Designing a minibinder against a universal stress protein

The target was a universal stress protein family member from Actinomycetes, possibly a single domain of it: MTIVVGHLATAEGQEALNAAIAEGERTGGEVVVVVSRRDGAVPETEDAELDQLGARFVDAGVTHQIRVVNESVDVADDLVSAALEVDADLLVIGLRRRSPVGKLILGSNAQRILLEAPCPVLAVKPARP

The starting binder had 63 residues: MFDFDLKKLEKPKEVTLEELIELIDEPDEEKFILQPGPKGRKQFIVRHEKEDGTTRYNPYRLV

This is the structural model for those sequences.
Amino acid sequence: MTIVVGHLATAEGQEALNAAIAEGERTGGEVVVVVSRRDGAVPETEDAELDQLGARFVDAGVTHQIRVVNESVDVADDLVSAALEVDADLLVIGLRRRSPVGKLILGSNAQRILLEAPCPVLAVKPARP
Amino acid sequence: MFDFDLKKLEKPKEVTLEELIELIDEPDEEKFILQPGPKGRKQFIVRHEKEDGTTRYNPYRLV
């Protein structure tokens, strides 16, 4: 079983990453983490971040790959393309709310992933306060 | 893949994407899984996963 998730600095991105690790633990599946890098990124800081990311999977005992997309233009396309390339069984995303008690917001990336993914999408709602 | 029986699927509810998001924002639901139905991208089967572990499947068609 192969699970695809993005590495995003946002709160909903971190919730998605946590859920993907949990699914890897539950299923014994491999998690493919997609890291979208824009032109002009700071390599030294991002290399340390990738090391910490890898350590989370190792600590959880979850088989993983880290796929870096350099000169990324569209994060949603990066995720959908990765899911196609690895024949993913699941793509994990996080949703967000306008405020702690507000309605769900479907950002353009989340909308495109939900509609374009080649496999089932696990959407994780943010925790309520 | 999720285990469900295609013969048990109800007639898809026709919704806009906005309406779908409202339907999945239920208080006792933590996450959901959206997958293509038997007619591909014109239909979706949404597995609603509640906090207590119960699940339900609803078919939708985006208009």

The target's site comprised a strand (Val121 to Val124), the loops around it (including Pro120 and Lys125), helical Leu114 and Leu115, and a loop region with Arg97, Leu104 and Leu106. The binder paired its backbone with that strand and set a helix against the loop region. All structures and binding effects here are computed estimates, untested by experiment. Each mutant of the binder was compared with the baseline, the best design so far.

The first mutant was Leu17→Gln/Glu30→Trp/Leu34→Tyr. Leu17 had touched target Leu106 and Gln111, Glu30 had paired backbones with Lys125, and Leu34 had touched Leu114 while pairing with Val121. The mutant came out behind in the prediction, with no reliable placement. Giving two greasy contacts a polar or bulkier partner may have been costly.

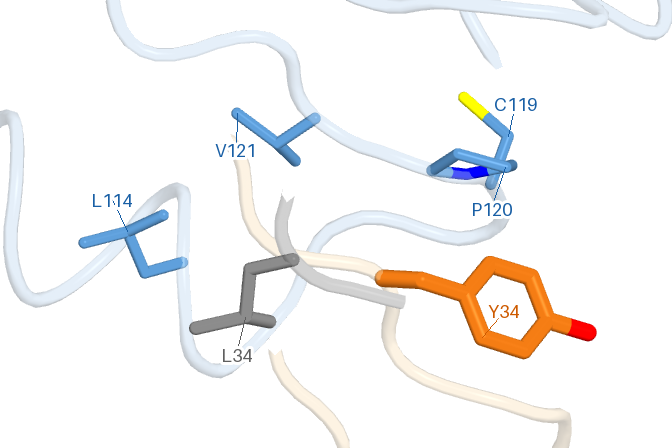
Leu34→Tyr beside target Leu114, Pro120 and Val121, with the old side chain gray, the new one orange and target residues blue. The close-ups each come from a single predicted structure, whose polar contacts are dashed; the text goes by what most predictions agree on, which may be fewer bonds.

Leu17→Lys/Asp25→Lys/Glu26→Asp changed three helix residues. Asp25 had formed salt bridges with target Arg97, Lys125 and Arg128, Glu26's backbone had hydrogen-bonded to Lys125, and Leu17 had lain against Leu106. The combination was predicted to impair binding, and its position was uncertain. Lysine at 25 would face like charges, a plausible source of repulsion.

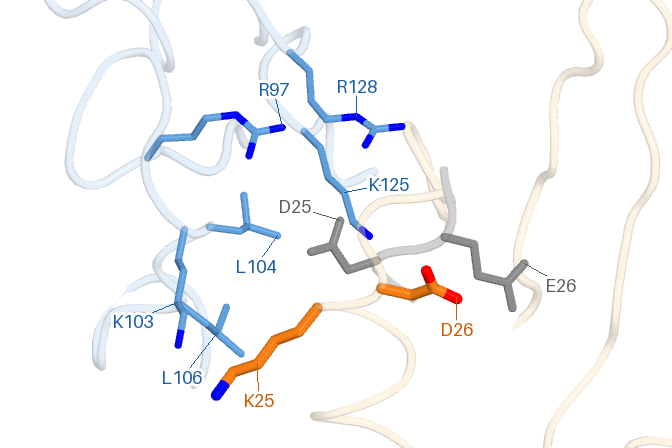
Asp25→Lys and Glu26→Asp near target Arg97, Lys125 and Arg128.

Leu17→Ser/Ile24→Leu/Asp25→Phe altered the same Leu106 contact and salt bridges, plus Ile24, whose backbone had bonded to target Lys125. The modelled interface deteriorated, leaving no dependable arrangement. Serine offers little greasy surface, and phenylalanine cannot balance a positive charge.

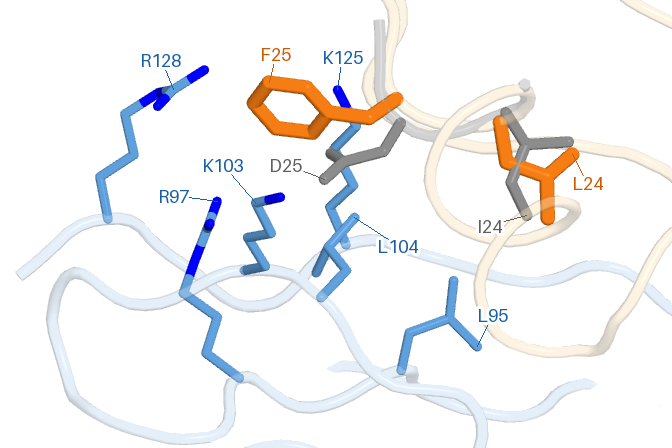
Asp25→Phe and Ile24→Leu near target Arg97, Leu104 and Lys125.

In Leu17→Tyr/Leu34→Met/Phe44→Leu, the old residues had rested on target Leu106, Leu114 and Leu115, respectively. This was expected to be a weaker binder, and it docked ambiguously. The replacements were largely hydrophobic, so shape may have mattered as well as greasiness.

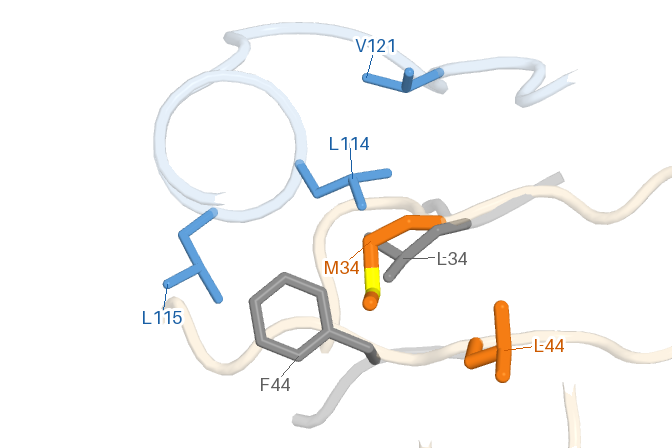
Leu34→Met and Phe44→Leu beside target Leu114 and Leu115.

Next came Phe2→Leu/Glu26→Pro/Phe32→Leu. Phe2 had touched target Pro120, Glu26 had bonded to Lys125, and Phe32 had touched Leu95 while pairing with Ala123. The changes were predicted to be harmful. With no trustworthy complex to inspect, the cause was unclear, although proline could have disturbed the helix end.

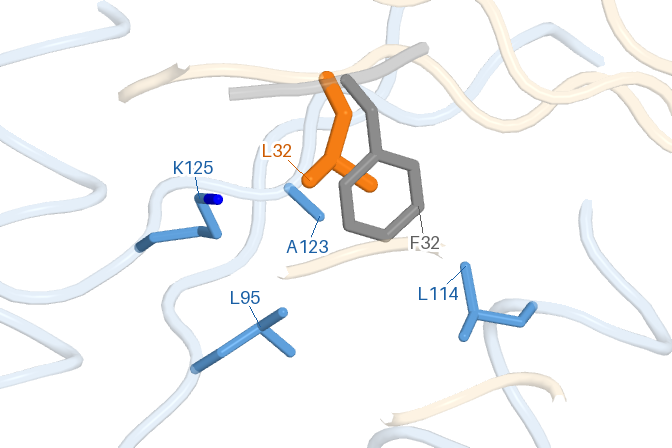
Phe32→Leu beside target Leu95 and Ala123.

Asp25→Leu/Glu30→Asp/Phe44→Leu replaced the salt-bridging aspartate, a backbone partner of target Lys125 and the ring on Leu115. It fell behind in the prediction and found no convincing fit. Lost charge pairing or reduced packing could have been responsible.

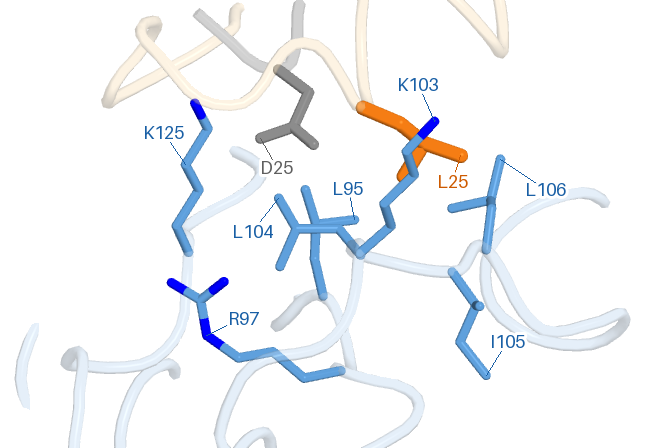
Asp25→Leu near target Arg97, Leu104 and Lys125.

Asp25→Tyr/Phe32→Met/Gln35→Phe involved the same aspartate, the Phe32 contacts with target Leu95 and Ala123, and Gln35, which had lain on Pro120. The modelled interface worsened and its geometry was unresolved. Removing the acid was again a possible cause, though it never changed alone.

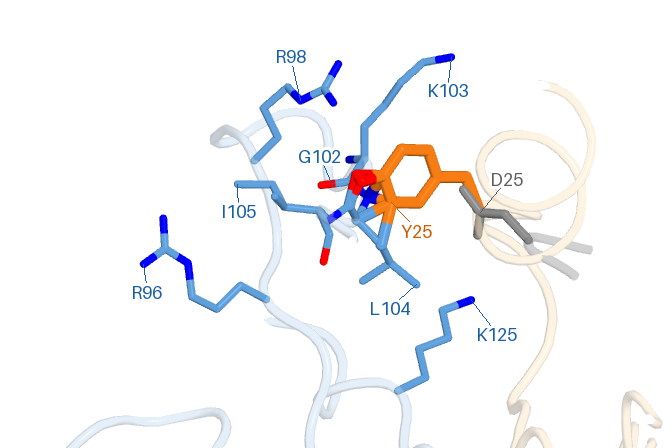
Asp25→Tyr near target Lys103, Leu104 and Lys125.

In Pro27→Met/Leu34→Ile/Phe44→Tyr, Pro27 had lacked a steady contact, while Leu34 and Phe44 had touched target Leu114 and Leu115. The modelled interface improved, and this became the baseline. Met27's backbone bonded to Lys125 as Glu26's let go. Ile34 kept the Leu114 contact and Val121 pairing, and Tyr44 hydrogen-bonded to the Leu114 backbone. Binder Lys31 and Phe32 lost contact with Leu122 and Leu95, respectively. Isoleucine's preference for strands and tyrosine's hydroxyl may both have helped.

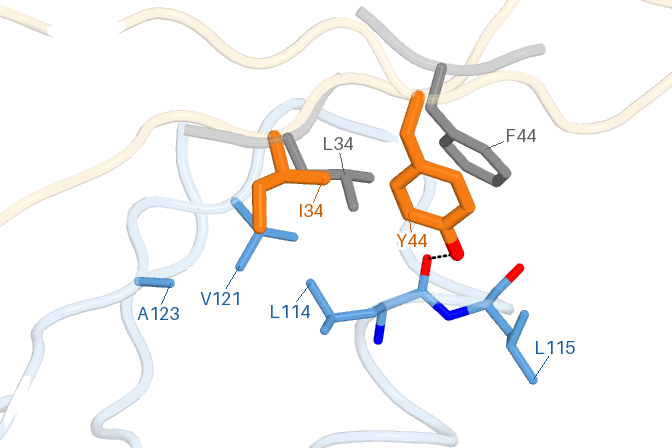
Leu34→Ile and Phe44→Tyr beside target Leu114, Leu115 and Val121.

Phe2→Tyr/Glu30→Pro/Phe32→Pro/Gln35→Tyr followed. Phe2 by then had no steady partner, Glu30 and Phe32 paired backbones with target Lys125 and Ala123, and Gln35 touched Pro120. The mutant was predicted to improve binding greatly and became the baseline. Tyr2 remained unengaged and the other three positions kept their contacts, while Asp25's backbone gained a bond to Lys125 and Lys31 regained Leu122. The contacts alone hardly explained so large a gain. Proline's carbonyl can still accept a hydrogen bond, so the prolines may have stiffened the loop without sacrificing pairing, and tyrosine's ring may have suited Pro120.

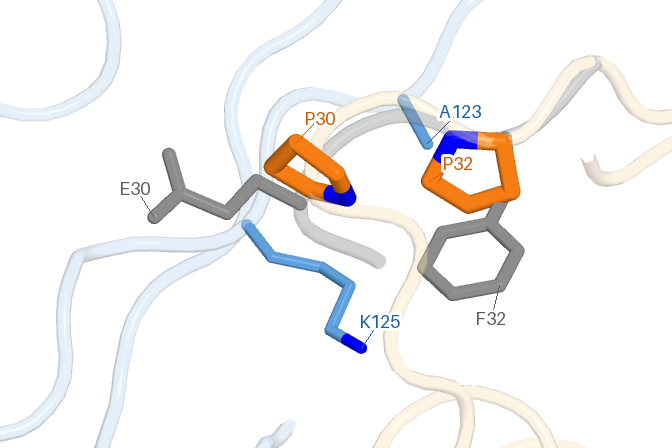
Phe32→Pro and Glu30→Pro beside target Ala123 and Lys125.

In Leu17→Lys/Ile21→Pro/Ile24→Val/Pro32→Phe, Leu17 and Ile21 had covered target Leu106, with Ile21 also on Leu104, while Ile24 had bonded to Lys125 and Pro32 to Ala123. The result was expected to be a much weaker binder. Lys17 only grazed the target, and Asp25 lost its backbone bond to Lys125. Pro21 and Val24 kept their contacts, and Phe32 reached Leu95 again. A charge on the greasy patch and a proline within the helix probably outweighed that extra packing.

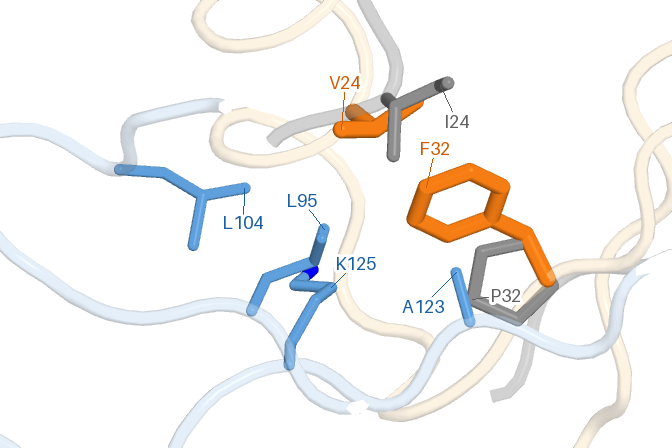
Pro32→Phe and Ile24→Val near target Leu95, Ala123 and Lys125.

Glu29→Arg/Lys31→Arg/Ile34→Gln changed a backbone partner of target Lys125, a side chain lying on Leu122 and Val124, and the contact with Leu114. The modelled interface deteriorated sharply. Arg29 disengaged, Arg31 only brushed Ala123, and both Pro30 and Pro32 lost their backbone pairing. Gln34 bonded to the backbones of target Leu114 and Ala117 instead of pairing with Val121. The new polar bonds apparently could not replace the strand pairing.

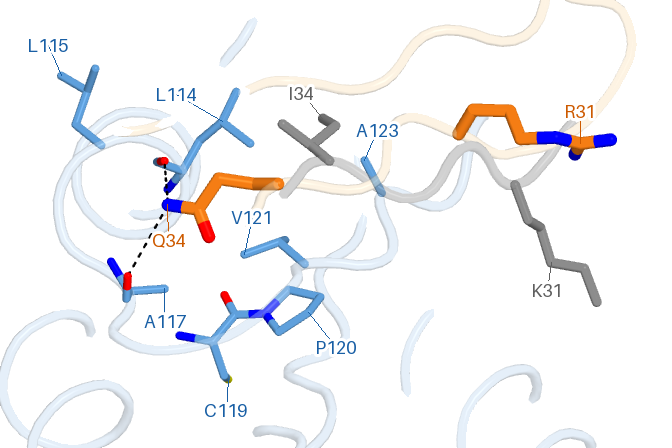
Ile34→Gln and Lys31→Arg near target Leu114, Ala117, Val121 and Ala123.

In Lys8→Leu/Lys31→Leu/Pro32→Val/Lys42→Gly, Lys8 and Lys42 had no steady partners, Lys31 had spanned target Leu122 and Val124, and Pro32 had touched Lys125 while pairing with Ala123. The set was predicted to be harmful. Leu31 retained only Val124, and Val32 kept the pairing without the packing. Tyr44's packing on Leu114 and Asp25's backbone bond also disappeared, although the binder's N-terminus gained contacts. Lysine's long carbon chain may have spanned the strand better than leucine.

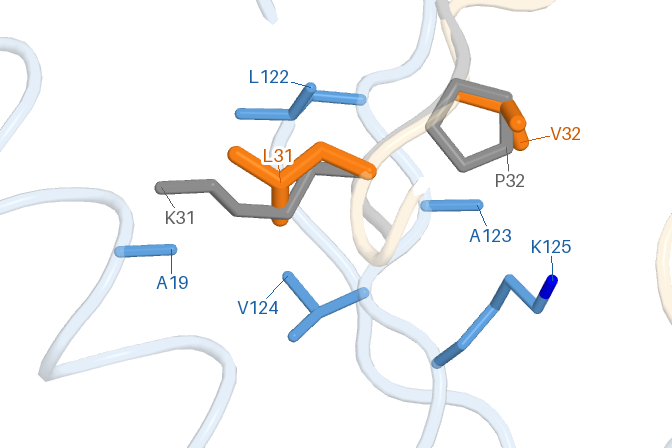
Lys31→Leu and Pro32→Val beside target Leu122, Ala123, Val124 and Lys125.

Ile34→Lys/Tyr35→Ala/Tyr44→Leu replaced the residues covering target Leu114 and Pro120. It came out far behind in the prediction, with no credible docking. Placing a charge beside Leu114 while removing both rings probably stripped away too much hydrophobic packing.

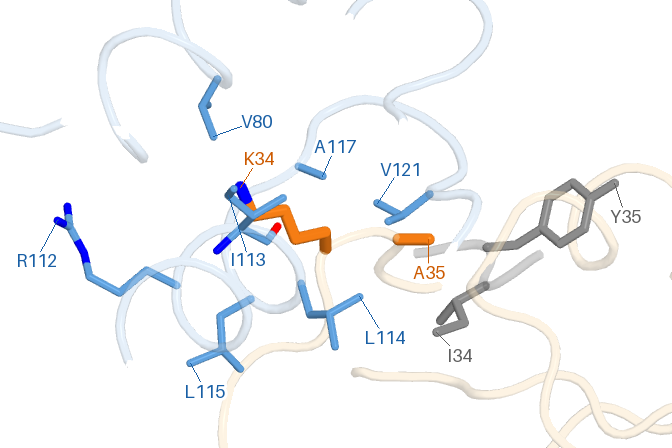
Ile34→Lys and Tyr35→Ala near target Leu114, Leu115 and Val121, with the mutant overlaid on the baseline's pose.

In Pro30→Phe/Lys31→Ser/Tyr35→Trp, the old residues had paired with target Lys125, spanned Leu122 and Val124, and covered Pro120, respectively. The changes were predicted to impair binding severely. Trp35 stayed on Pro120, and Ser31 touched Val124 and bonded to the Lys125 backbone. However, Phe30 scarcely reached Lys125, and the backbones of Asp25, Met27 and Glu29 all released it. New Tyr2 contacts evidently did not offset the opening of this cradle.

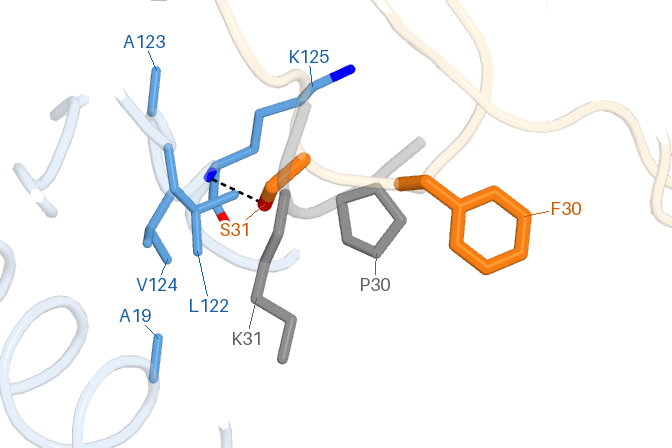
Lys31→Ser and Pro30→Phe beside target Leu122, Val124 and Lys125.

Glu22→Arg/Tyr35→Phe/Tyr44→Arg altered a salt bridge to target Lys103 and the rings on Pro120 and Leu114. The modelled interface became much poorer, and the binder shifted. Neither arginine held a steady contact, and Phe35 only skimmed Pro120 and Val121. Positive charge likely suited neither Lys103 nor the leucine surface, though the shift obscured individual effects.

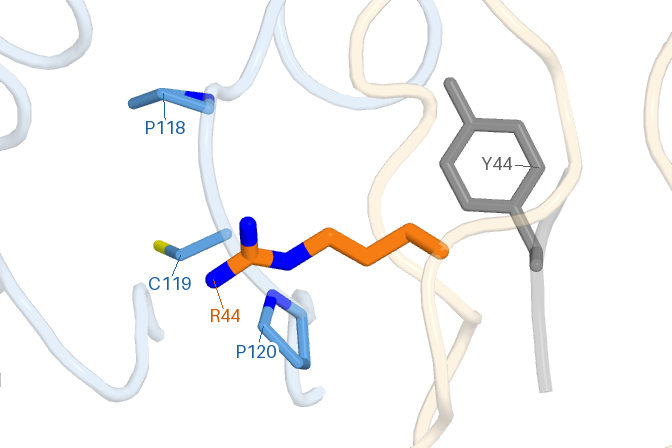
Tyr44→Arg near target Pro118, Cys119 and Pro120, with the old binder overlaid on the new pose.

In Leu17→Ile/Asp25→Gly/Pro32→Leu, Leu17 had touched target Leu106 and Gln111, Asp25 had engaged Arg97, Leu104 and Lys125, and Pro32 had met Ala123 and Lys125. A far weaker binder was expected from the model. Ile17 kept Leu106, Leu32 kept only its Ala123 pairing, and Gly25 made just a backbone bond to Arg128. Ile33 lost Leu122 and Tyr44 lost its hydrogen bond, while Tyr2 gained contacts. Losing the aspartate's network and proline's rigidity seemed the likeliest causes.

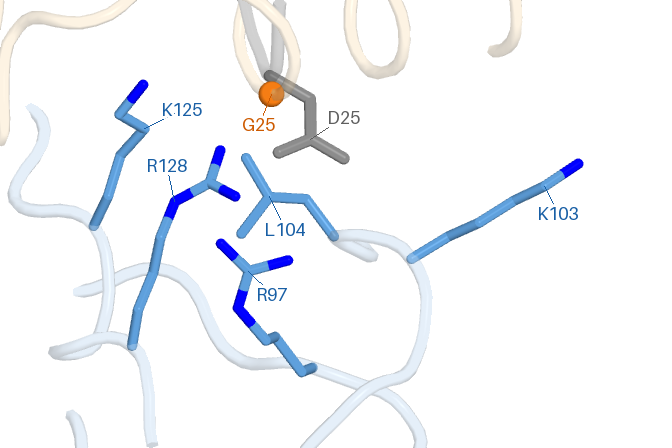
Asp25→Gly near target Arg97, Leu104, Lys125 and Arg128.

Leu17→Ile/Ile21→Val/Pro30→Arg changed the pair on target Leu104, Leu106 and Gln111, and a backbone partner of Lys125. This mutant came out ahead in the prediction and became the baseline. Ile17 touched only Leu106, Val21 retained both leucines, and Arg30 preserved the backbone pairing. Tyr44 left Leu114. These contacts did not explain the gain, but they suggested that Ile17 had been tolerable in the preceding mutant and that position 30 did not require proline.

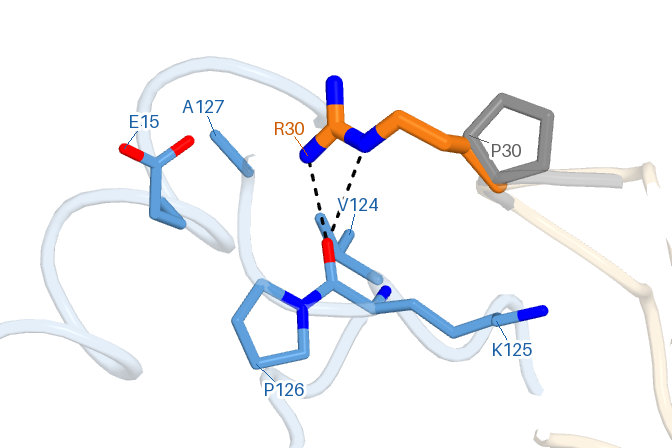
Pro30→Arg near target Glu15, Val124 and Lys125.

Asp25→Gln/Arg30→Tyr/Pro32→Lys/Pro36→Ala replaced the salt bridge to target Arg97, the backbone partners of Lys125 and Ala123, and a contact with Cys119. The combination was predicted to be very harmful, and no placement was reliable. Glutamine lacks aspartate's charge, and removing two prolines may have loosened the pairing segment.

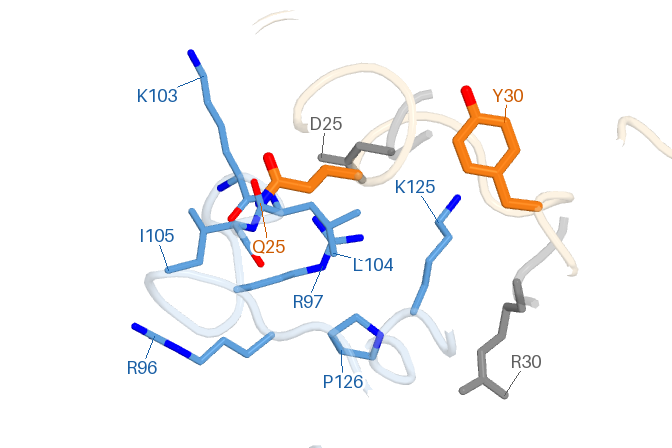
Asp25→Gln and Arg30→Tyr near target Arg97, Leu104 and Lys125, with the mutant overlaid on the baseline's pose.

The best design was therefore the baseline completed by Leu17→Ile/Ile21→Val/Pro30→Arg: MYDFDLKKLEKPKEVTIEELVELIDEMDERKPIIYPGPKGRKQYIVRHEKEDGTTRYNPYRLV

It came out far ahead of the start, with a confidently predicted interface. It also carried Tyr2, Met27, Pro32, Ile34, Tyr35 and Tyr44, the last now touching target Leu115 and bonding to its backbone.

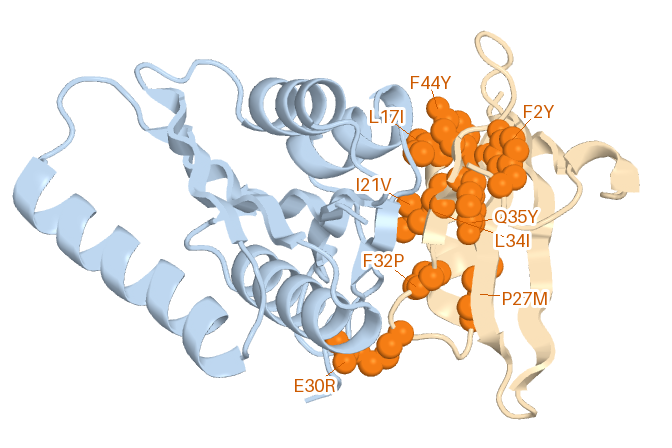
The final complex, with the target pale blue, the binder pale orange and side chains that differ from the start as orange spheres.

Because mutations always came in groups, individual preferences remain inferences. The predictions favored backbone pairing of binder positions 30, 32 and 34 with target Lys125, Ala123 and Val121, with the backbones of 24, 25, 27 and 29 also cradling Lys125. Proline suited 32, proline or arginine suited 30, and lysine at 31 spanned Leu122 and Val124. Around this core, they favored aspartate at 25 facing Arg97, aliphatic side chains at 17 and 21 on Leu106 and Leu104, isoleucine at 34 on Leu114, and tyrosines at 35 and 44 on Pro120 and Leu115. They disfavored designs that replaced Asp25, put polar or charged residues at 17 or 34, removed the ring at 44, placed an aromatic residue at 30, or traded backbone pairing for scattered contacts elsewhere.